User: The target is a zinc/iron-chelating domain-containing protein from Gloeocapsopsis, possibly just one domain of it.

Target sequence: MATWHCVKQCGACCNLDPADRPDIEDYLSPAELELYFSMVGENGWCINYDRVTRECRIYPDRPRFCRVEPAIFQEMYSIFPEELNDFAIECCQQQISGVYGDRSLEMLRFEQATKD

Starting nanobody sequence: DVQLVESGGGVVQPGGSLRLSCVASGYGVRHFTMGWYRQAPGKEREKVAHINTGGDTDYADSAKGRFTISRDESKNTVYLQMNSLRPEDTAAYYCRASSFWGRFEYWGQGTLVTVSS

The predicted pose of the binder on its target:
């Protein structure tokens, strides 16, 4: 059984490159869109992403669209609570694959960390 | 992997109607932004309609009032009902699925619509 949790020093969700999200208006409110674009930094990386530590500087205070939480995923993706675990794993895998690649160290770490 | 297969294209007279279908496999259509795009020969591919995960729809100006996007989760299918067709609607029509996460989008191979006398 795989169990989702956020893998430290992954960083994949901090790549906010708008070119990768052409349908972002379908997921975010106008206010959230403004916040999202204000966070987009050099080469698409979030301005709050610390490249040395590979951590988000505002992790406890992340905006809604950066969190894996039951109510948020239900609102954004129509995911019921019992579906959250498997869907969150898939979302993270897709993001890691897009940023780092399918055979990356980051993917290996994520898959090992989500095993039982 | 998500695979998308379109059907329902054909030849129809001006003023006619067609319903396009896009059957998905892999993941359910409710969890993605689903859309229809079209490309006429020599033209850029253009958006026709989108339906988001909450069921909200958005249409290109050329489609408003004539086309309706919908989905049937039980058949994992997205539809484009096209009414009052015009010759300028002649194009290859493509189904698209995209997510907020990752860099992946998925396209079908397309279905041809020809509107002519």

How does the nanobody sit?

Advisor: All structures and outcomes here are computed predictions, not laboratory measurements. Numbering runs sequentially along each chain, without an antibody scheme.

The nanobody meets a largely helical surface. In CDR3, F100 lies among target residues including I24, Y27, F65 and Y77, while W101 rests against target F73, Y77 and C91. Binder R96 and R103 form salt bridges with target D23 and D20, respectively. CDR1 and CDR2 add hydrogen bonds around target D26 and the backbone from M76 to S78.

User: Does S99F compromise recognition of the target?

Advisor: Yes, predicted recognition is compromised. Binder S99 only grazes target Y27, and the variant cannot be placed reliably. A phenyl ring may be too bulky here. The starting design remains the incumbent, the best so far.

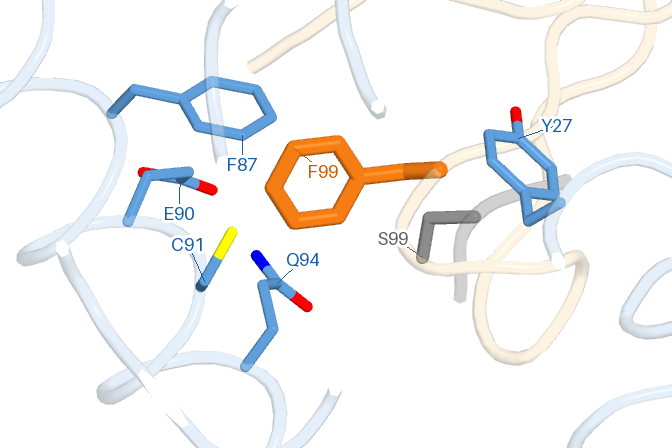
S99F near target Y27, F87 and E90, with the old side chain gray, the new one orange and target residues blue. Each close-up shows one of several predicted models, with close polar atoms joined by dashes; the text follows the consensus of the predictions, so the two can differ.

User: After G54S, R103H and F104I, does the nanobody bind more or less avidly?

Advisor: More avidly, the prediction suggests. H103 trades the salt bridge with target D20 for a hydrogen bond and adds contact with target Q95. I104 keeps target Q94 and reaches C91. Position 54 stays uninvolved. Credit cannot be divided from this variant alone, and all three mutations enter the incumbent.

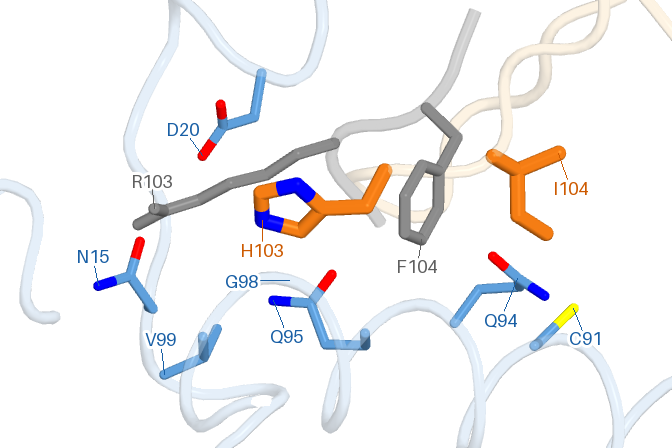
R103H and F104I with target D20, C91, Q94 and Q95.

User: Do N52G, F100V and I104T help or hurt?

Advisor: They hurt predicted binding badly, leaving no trustworthy pose. Valine probably cannot fill F100's hydrophobic pocket, glycine removes the side chain resting on target D26, and threonine brings polarity beside target C91. Any could contribute. The incumbent stays.

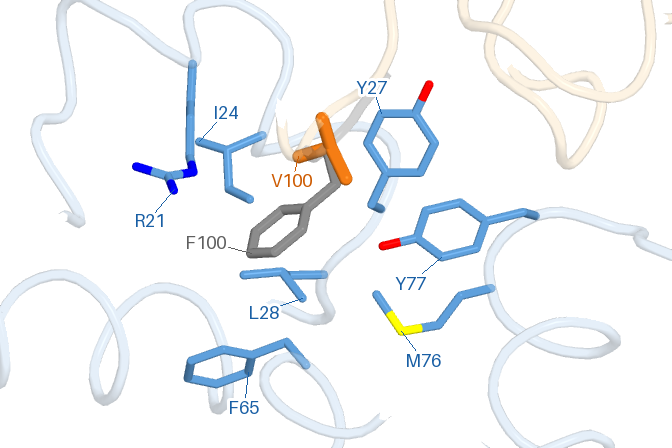
F100V among target I24, Y27, F65 and Y77.

User: How would you characterise the impact of T53I, S99T and G102Y on the bound state?

Advisor: The modelled complex is destabilised, and its arrangement becomes uncertain. In the incumbent, T53 hydrogen-bonds to target M76's backbone, S99 brushes target Y27 and Y77, and G102's backbone bonds to target Q95. Added bulk might crowd CDR3, but the cause is unresolved. Nothing is carried forward.

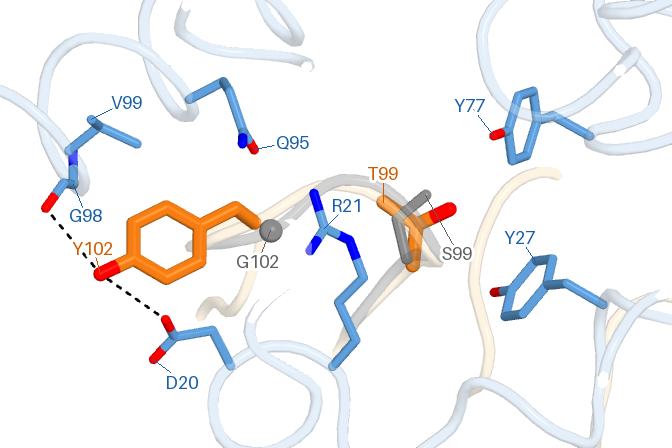
G102Y and S99T near target D20, Y27, Y77 and Q95.

User: Is binding increased, decreased or unchanged with R30S, R96T and H103G?

Advisor: Sharply decreased in the prediction, with no dependable placement. The mutations remove side chains that engage target S78, D23 and D20, respectively. Losing these polar contacts together may be too much, though no single loss can be blamed. The incumbent holds.

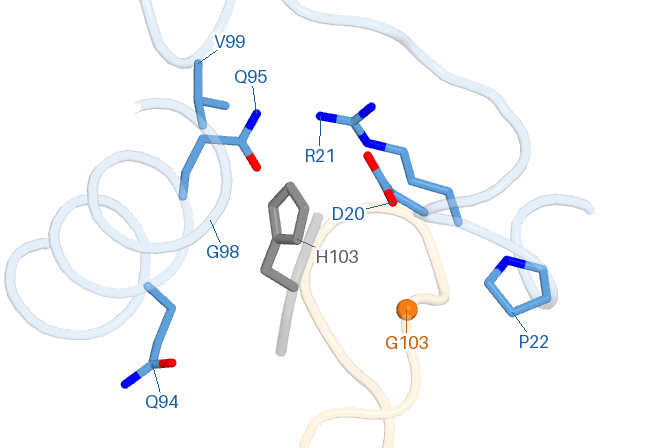
H103G near target D20, Q95 and G98, with the variant laid onto the earlier design's pose.

User: Do binder mutations Y27F, F32H and F100L compromise recognition?

Advisor: Yes, predicted recognition suffers severely, and no clear pose emerges. Binder Y27 loses the hydroxyl available to bond with target D86's backbone, position 32 turns more polar beside target F87, and position 100 loses its ring. Each is a plausible cost, and none is kept.

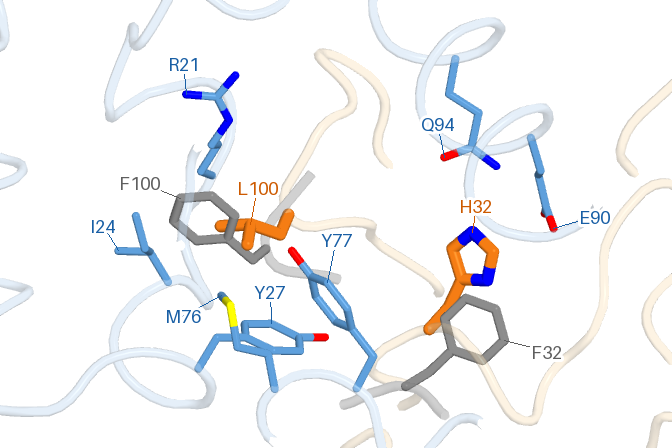
F100L and F32H with target I24, Y27, Y77 and E90.

User: With W101N, is binding more or less avid?

Advisor: Far less avid, by prediction, with the nanobody's position unresolved. W101 covers target V68, F73, Y77, C91 and C92, and hydrogen-bonds to Y77. Small, polar asparagine presumably cannot replace that broad hydrophobic face. The incumbent keeps tryptophan.

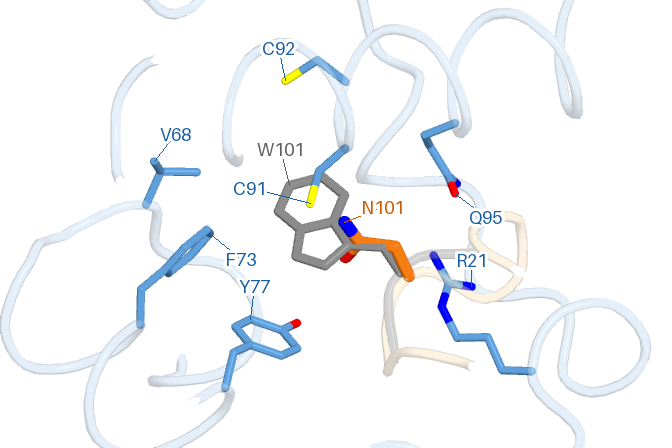
W101N amid target V68, F73, Y77 and C91.

User: Do N52T, T53P and H103R help or hurt?

Advisor: They are predicted to hurt. T52 still touches target D26, and R103 restores the salt bridge with target D20. However, P53 loses contact with target Y77 and the bond to M76's backbone. Binder T33 and G102 also lose their bonds to target D26 and Q95, respectively. The incumbent stands.

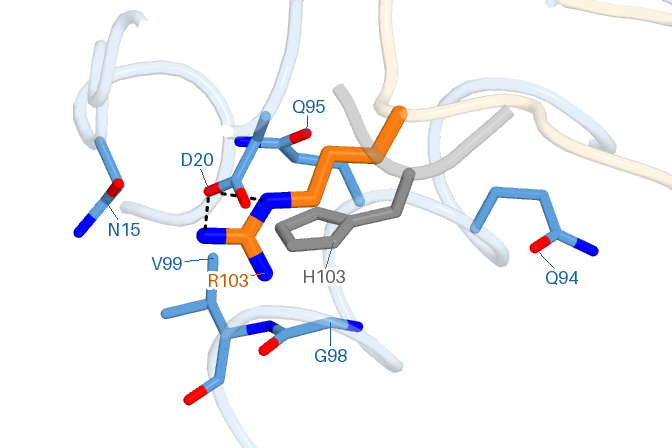
H103R beside target D20, Q95 and G98.

User: What does H103R alone do to the bound state?

Advisor: It destabilises the predicted complex. Arginine makes the salt bridge with target D20, but binder T53 loses target Y77, and W101 loses target C92. Compact histidine perhaps lets the loops seat better, so a salt bridge is not automatically a gain. H103 stays.

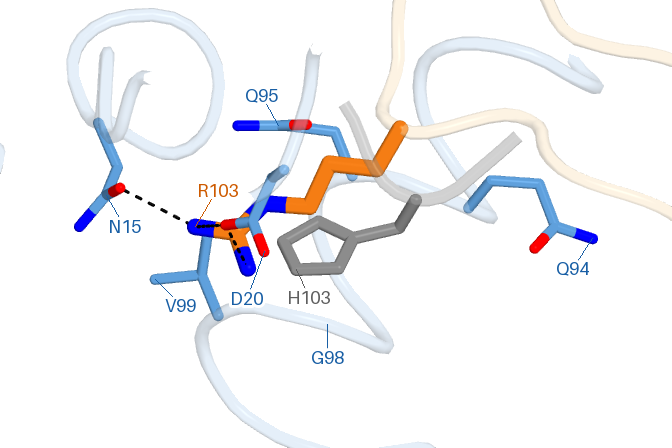
H103R with target N15, D20, Q95 and G98.

User: How would you classify the effect of T53P, F100L and G102E on binding?

Advisor: As a large predicted decrease, without a credible pose. Proline lacks T53's hydroxyl, leucine offers the pocket less surface than F100, and glutamate replaces flexible glycine with a negative charge near target D20. Their effects cannot be separated. The incumbent is unchanged.

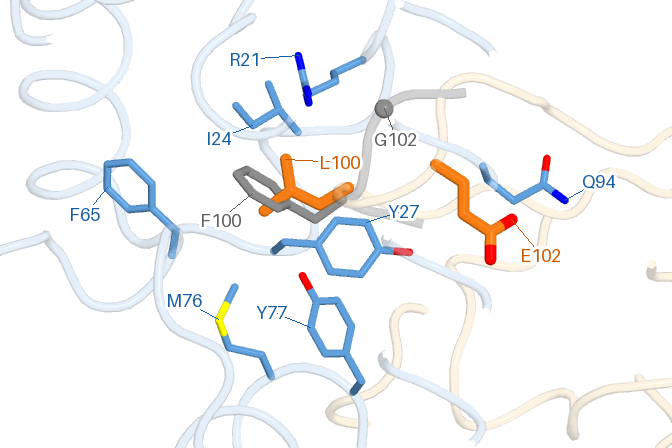
F100L and G102E with target R21, Y27, Y77 and Q94.

User: Does I104Y compromise recognition?

Advisor: No, predicted recognition is about the same. Tyrosine leaves target C91 and Q94 to lie against D20 and R21, hydrogen-bonding to R21 and Q95. Meanwhile, binder W101 exchanges packing against target V68, F73 and Y77 for C13 and R21. Gains and losses appear to cancel, and the incumbent keeps I104.

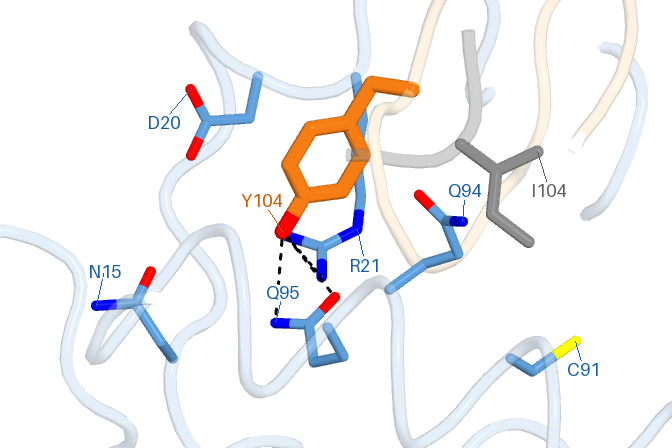
I104Y among target D20, R21, C91 and Q95.

User: After T53I, F100Y and I104F, is binding more or less avid?

Advisor: More avid, according to the model. I53 gives up the bond to target M76 but still lies against target Y27 and Y77. Y100 preserves the pocket contacts, with no new hydrogen bond evident. F104 spans target E90, C91 and Q94, while binder H103 loses target Q95. Better hydrophobic coverage may explain the gain, though no mutation is isolated. This becomes the incumbent.

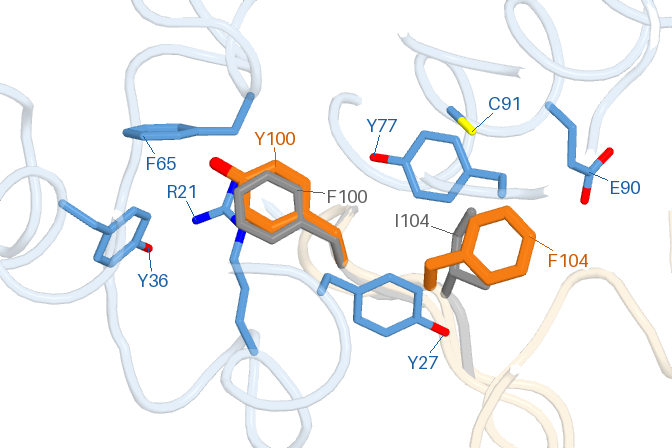
F100Y and I104F with target Y27, Y36, F65, E90 and C91.

User: Do R30G, H50A and G102H help or hurt?

Advisor: They hurt considerably in the prediction. G30 loses the salt bridge with target E83 and the bond to S78's backbone, and A50 gives up faint contact with target D23 and D26. H102 gains a hydrogen bond to target D20 as H103 loses its own, suggesting the neighbours compete. All three are dropped.

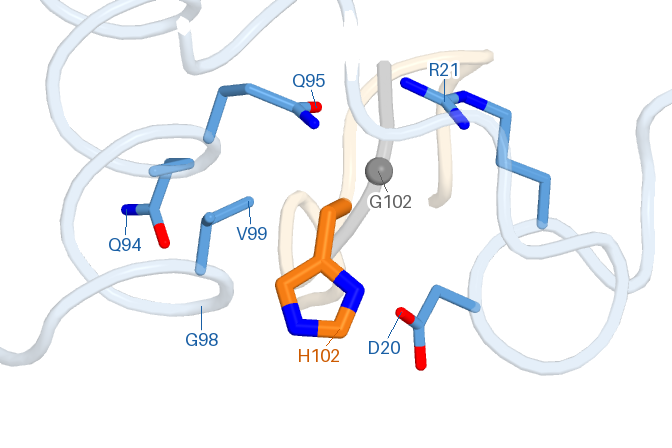
G102H near target D20, Q95 and G98.

User: How does W101N affect the bound state in this incumbent?

Advisor: The modelled complex is again greatly destabilised and has no settled arrangement. The indole against target V68, F73, Y77 and C91 is gone. The same result in both backgrounds suggests that W101 is an anchor, and it stays.

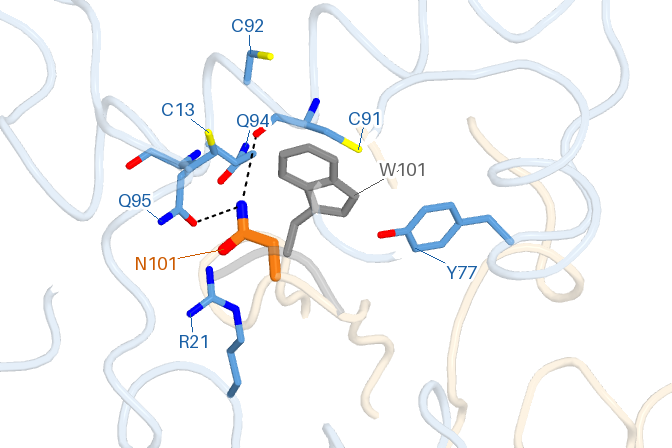
W101N near target Y77, C91, C92 and Q95.

User: Is binding increased, decreased or unchanged with R96N?

Advisor: Increased, as computed. N96 only skims target D23, but framework K47 takes over the salt bridge. Binder H50 gains a hydrogen bond to target D26, while T33 loses one to target Y27. The shorter side chain may let its neighbours engage this acidic patch better. R96N joins the incumbent.

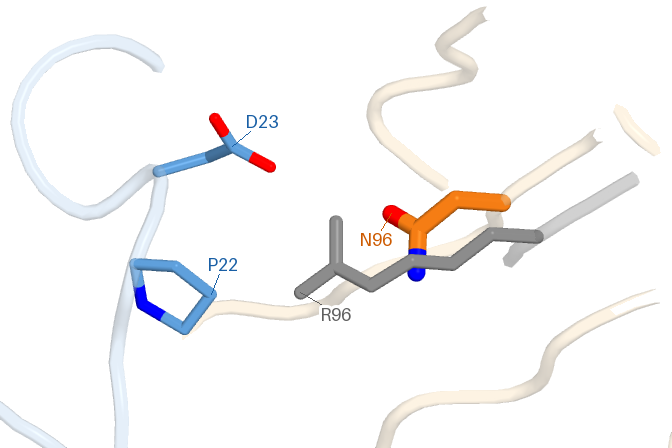
R96N beside target P22 and D23.

User: Does F104V compromise recognition?

Advisor: Yes, predicted recognition is heavily compromised, with no convincing pose. F104 lies across target F87, E90, C91 and Q94. Isoleucine and tyrosine are accommodated in an earlier background, so valine may simply be too short. The incumbent retains F104.

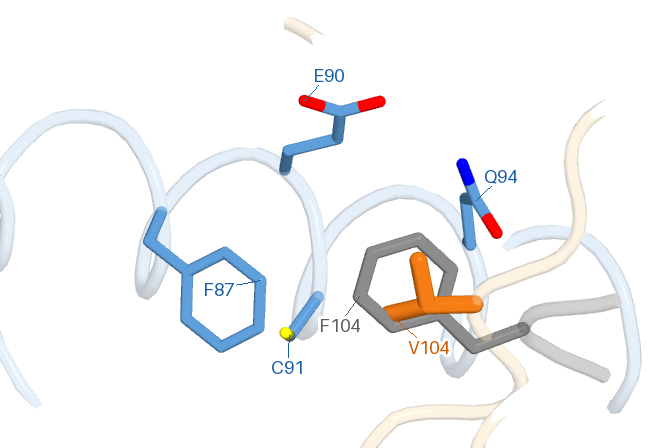
F104V with target F87, E90, C91 and Q94.

User: Which design is best overall?

Advisor: The one carrying T53I, G54S, R96N, F100Y and R103H, with position 104 back to phenylalanine. Its interface is confidently modelled, and its predicted binding is far better than the starting design's.

Final sequence: DVQLVESGGGVVQPGGSLRLSCVASGYGVRHFTMGWYRQAPGKEREKVAHINISGDTDYADSAKGRFTISRDESKNTVYLQMNSLRPEDTAAYYCNASSYWGHFEYWGQGTLVTVSS

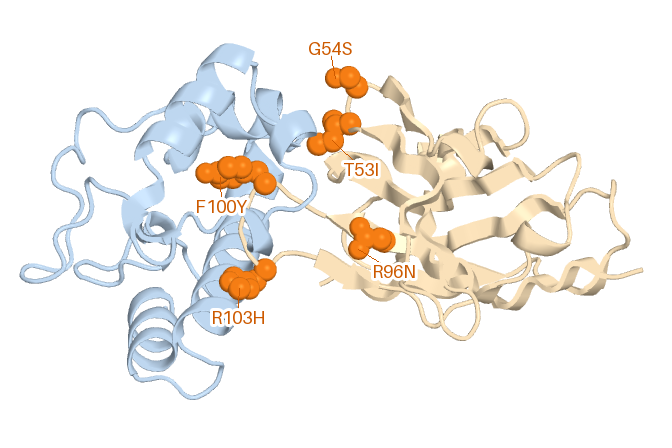
The final complex, with the target pale blue, the binder pale orange and side chains that differ from the start as orange spheres.

User: What does this target want from a binder?

Advisor: The predictions favor large hydrophobic side chains in CDR3: tyrosine or phenylalanine at 100 in the pocket around target Y27 and F65, tryptophan at 101 against target F73 and Y77, and a substantial residue such as phenylalanine at 104 beside target C91 and Q94.

Around that core, they favor polar partners for the target's acids: binder H103 for D20, K47 and S98 for D23, T33 and H50 for D26, and R30 for E83. Histidine fares better than arginine at 103, and asparagine better than arginine at 96.

They argue against asparagine at 101, valine at 104 and phenylalanine at 99. Aliphatic residues at 100 and replacements for G102 also look unfavorable, although that evidence comes only from combined mutations.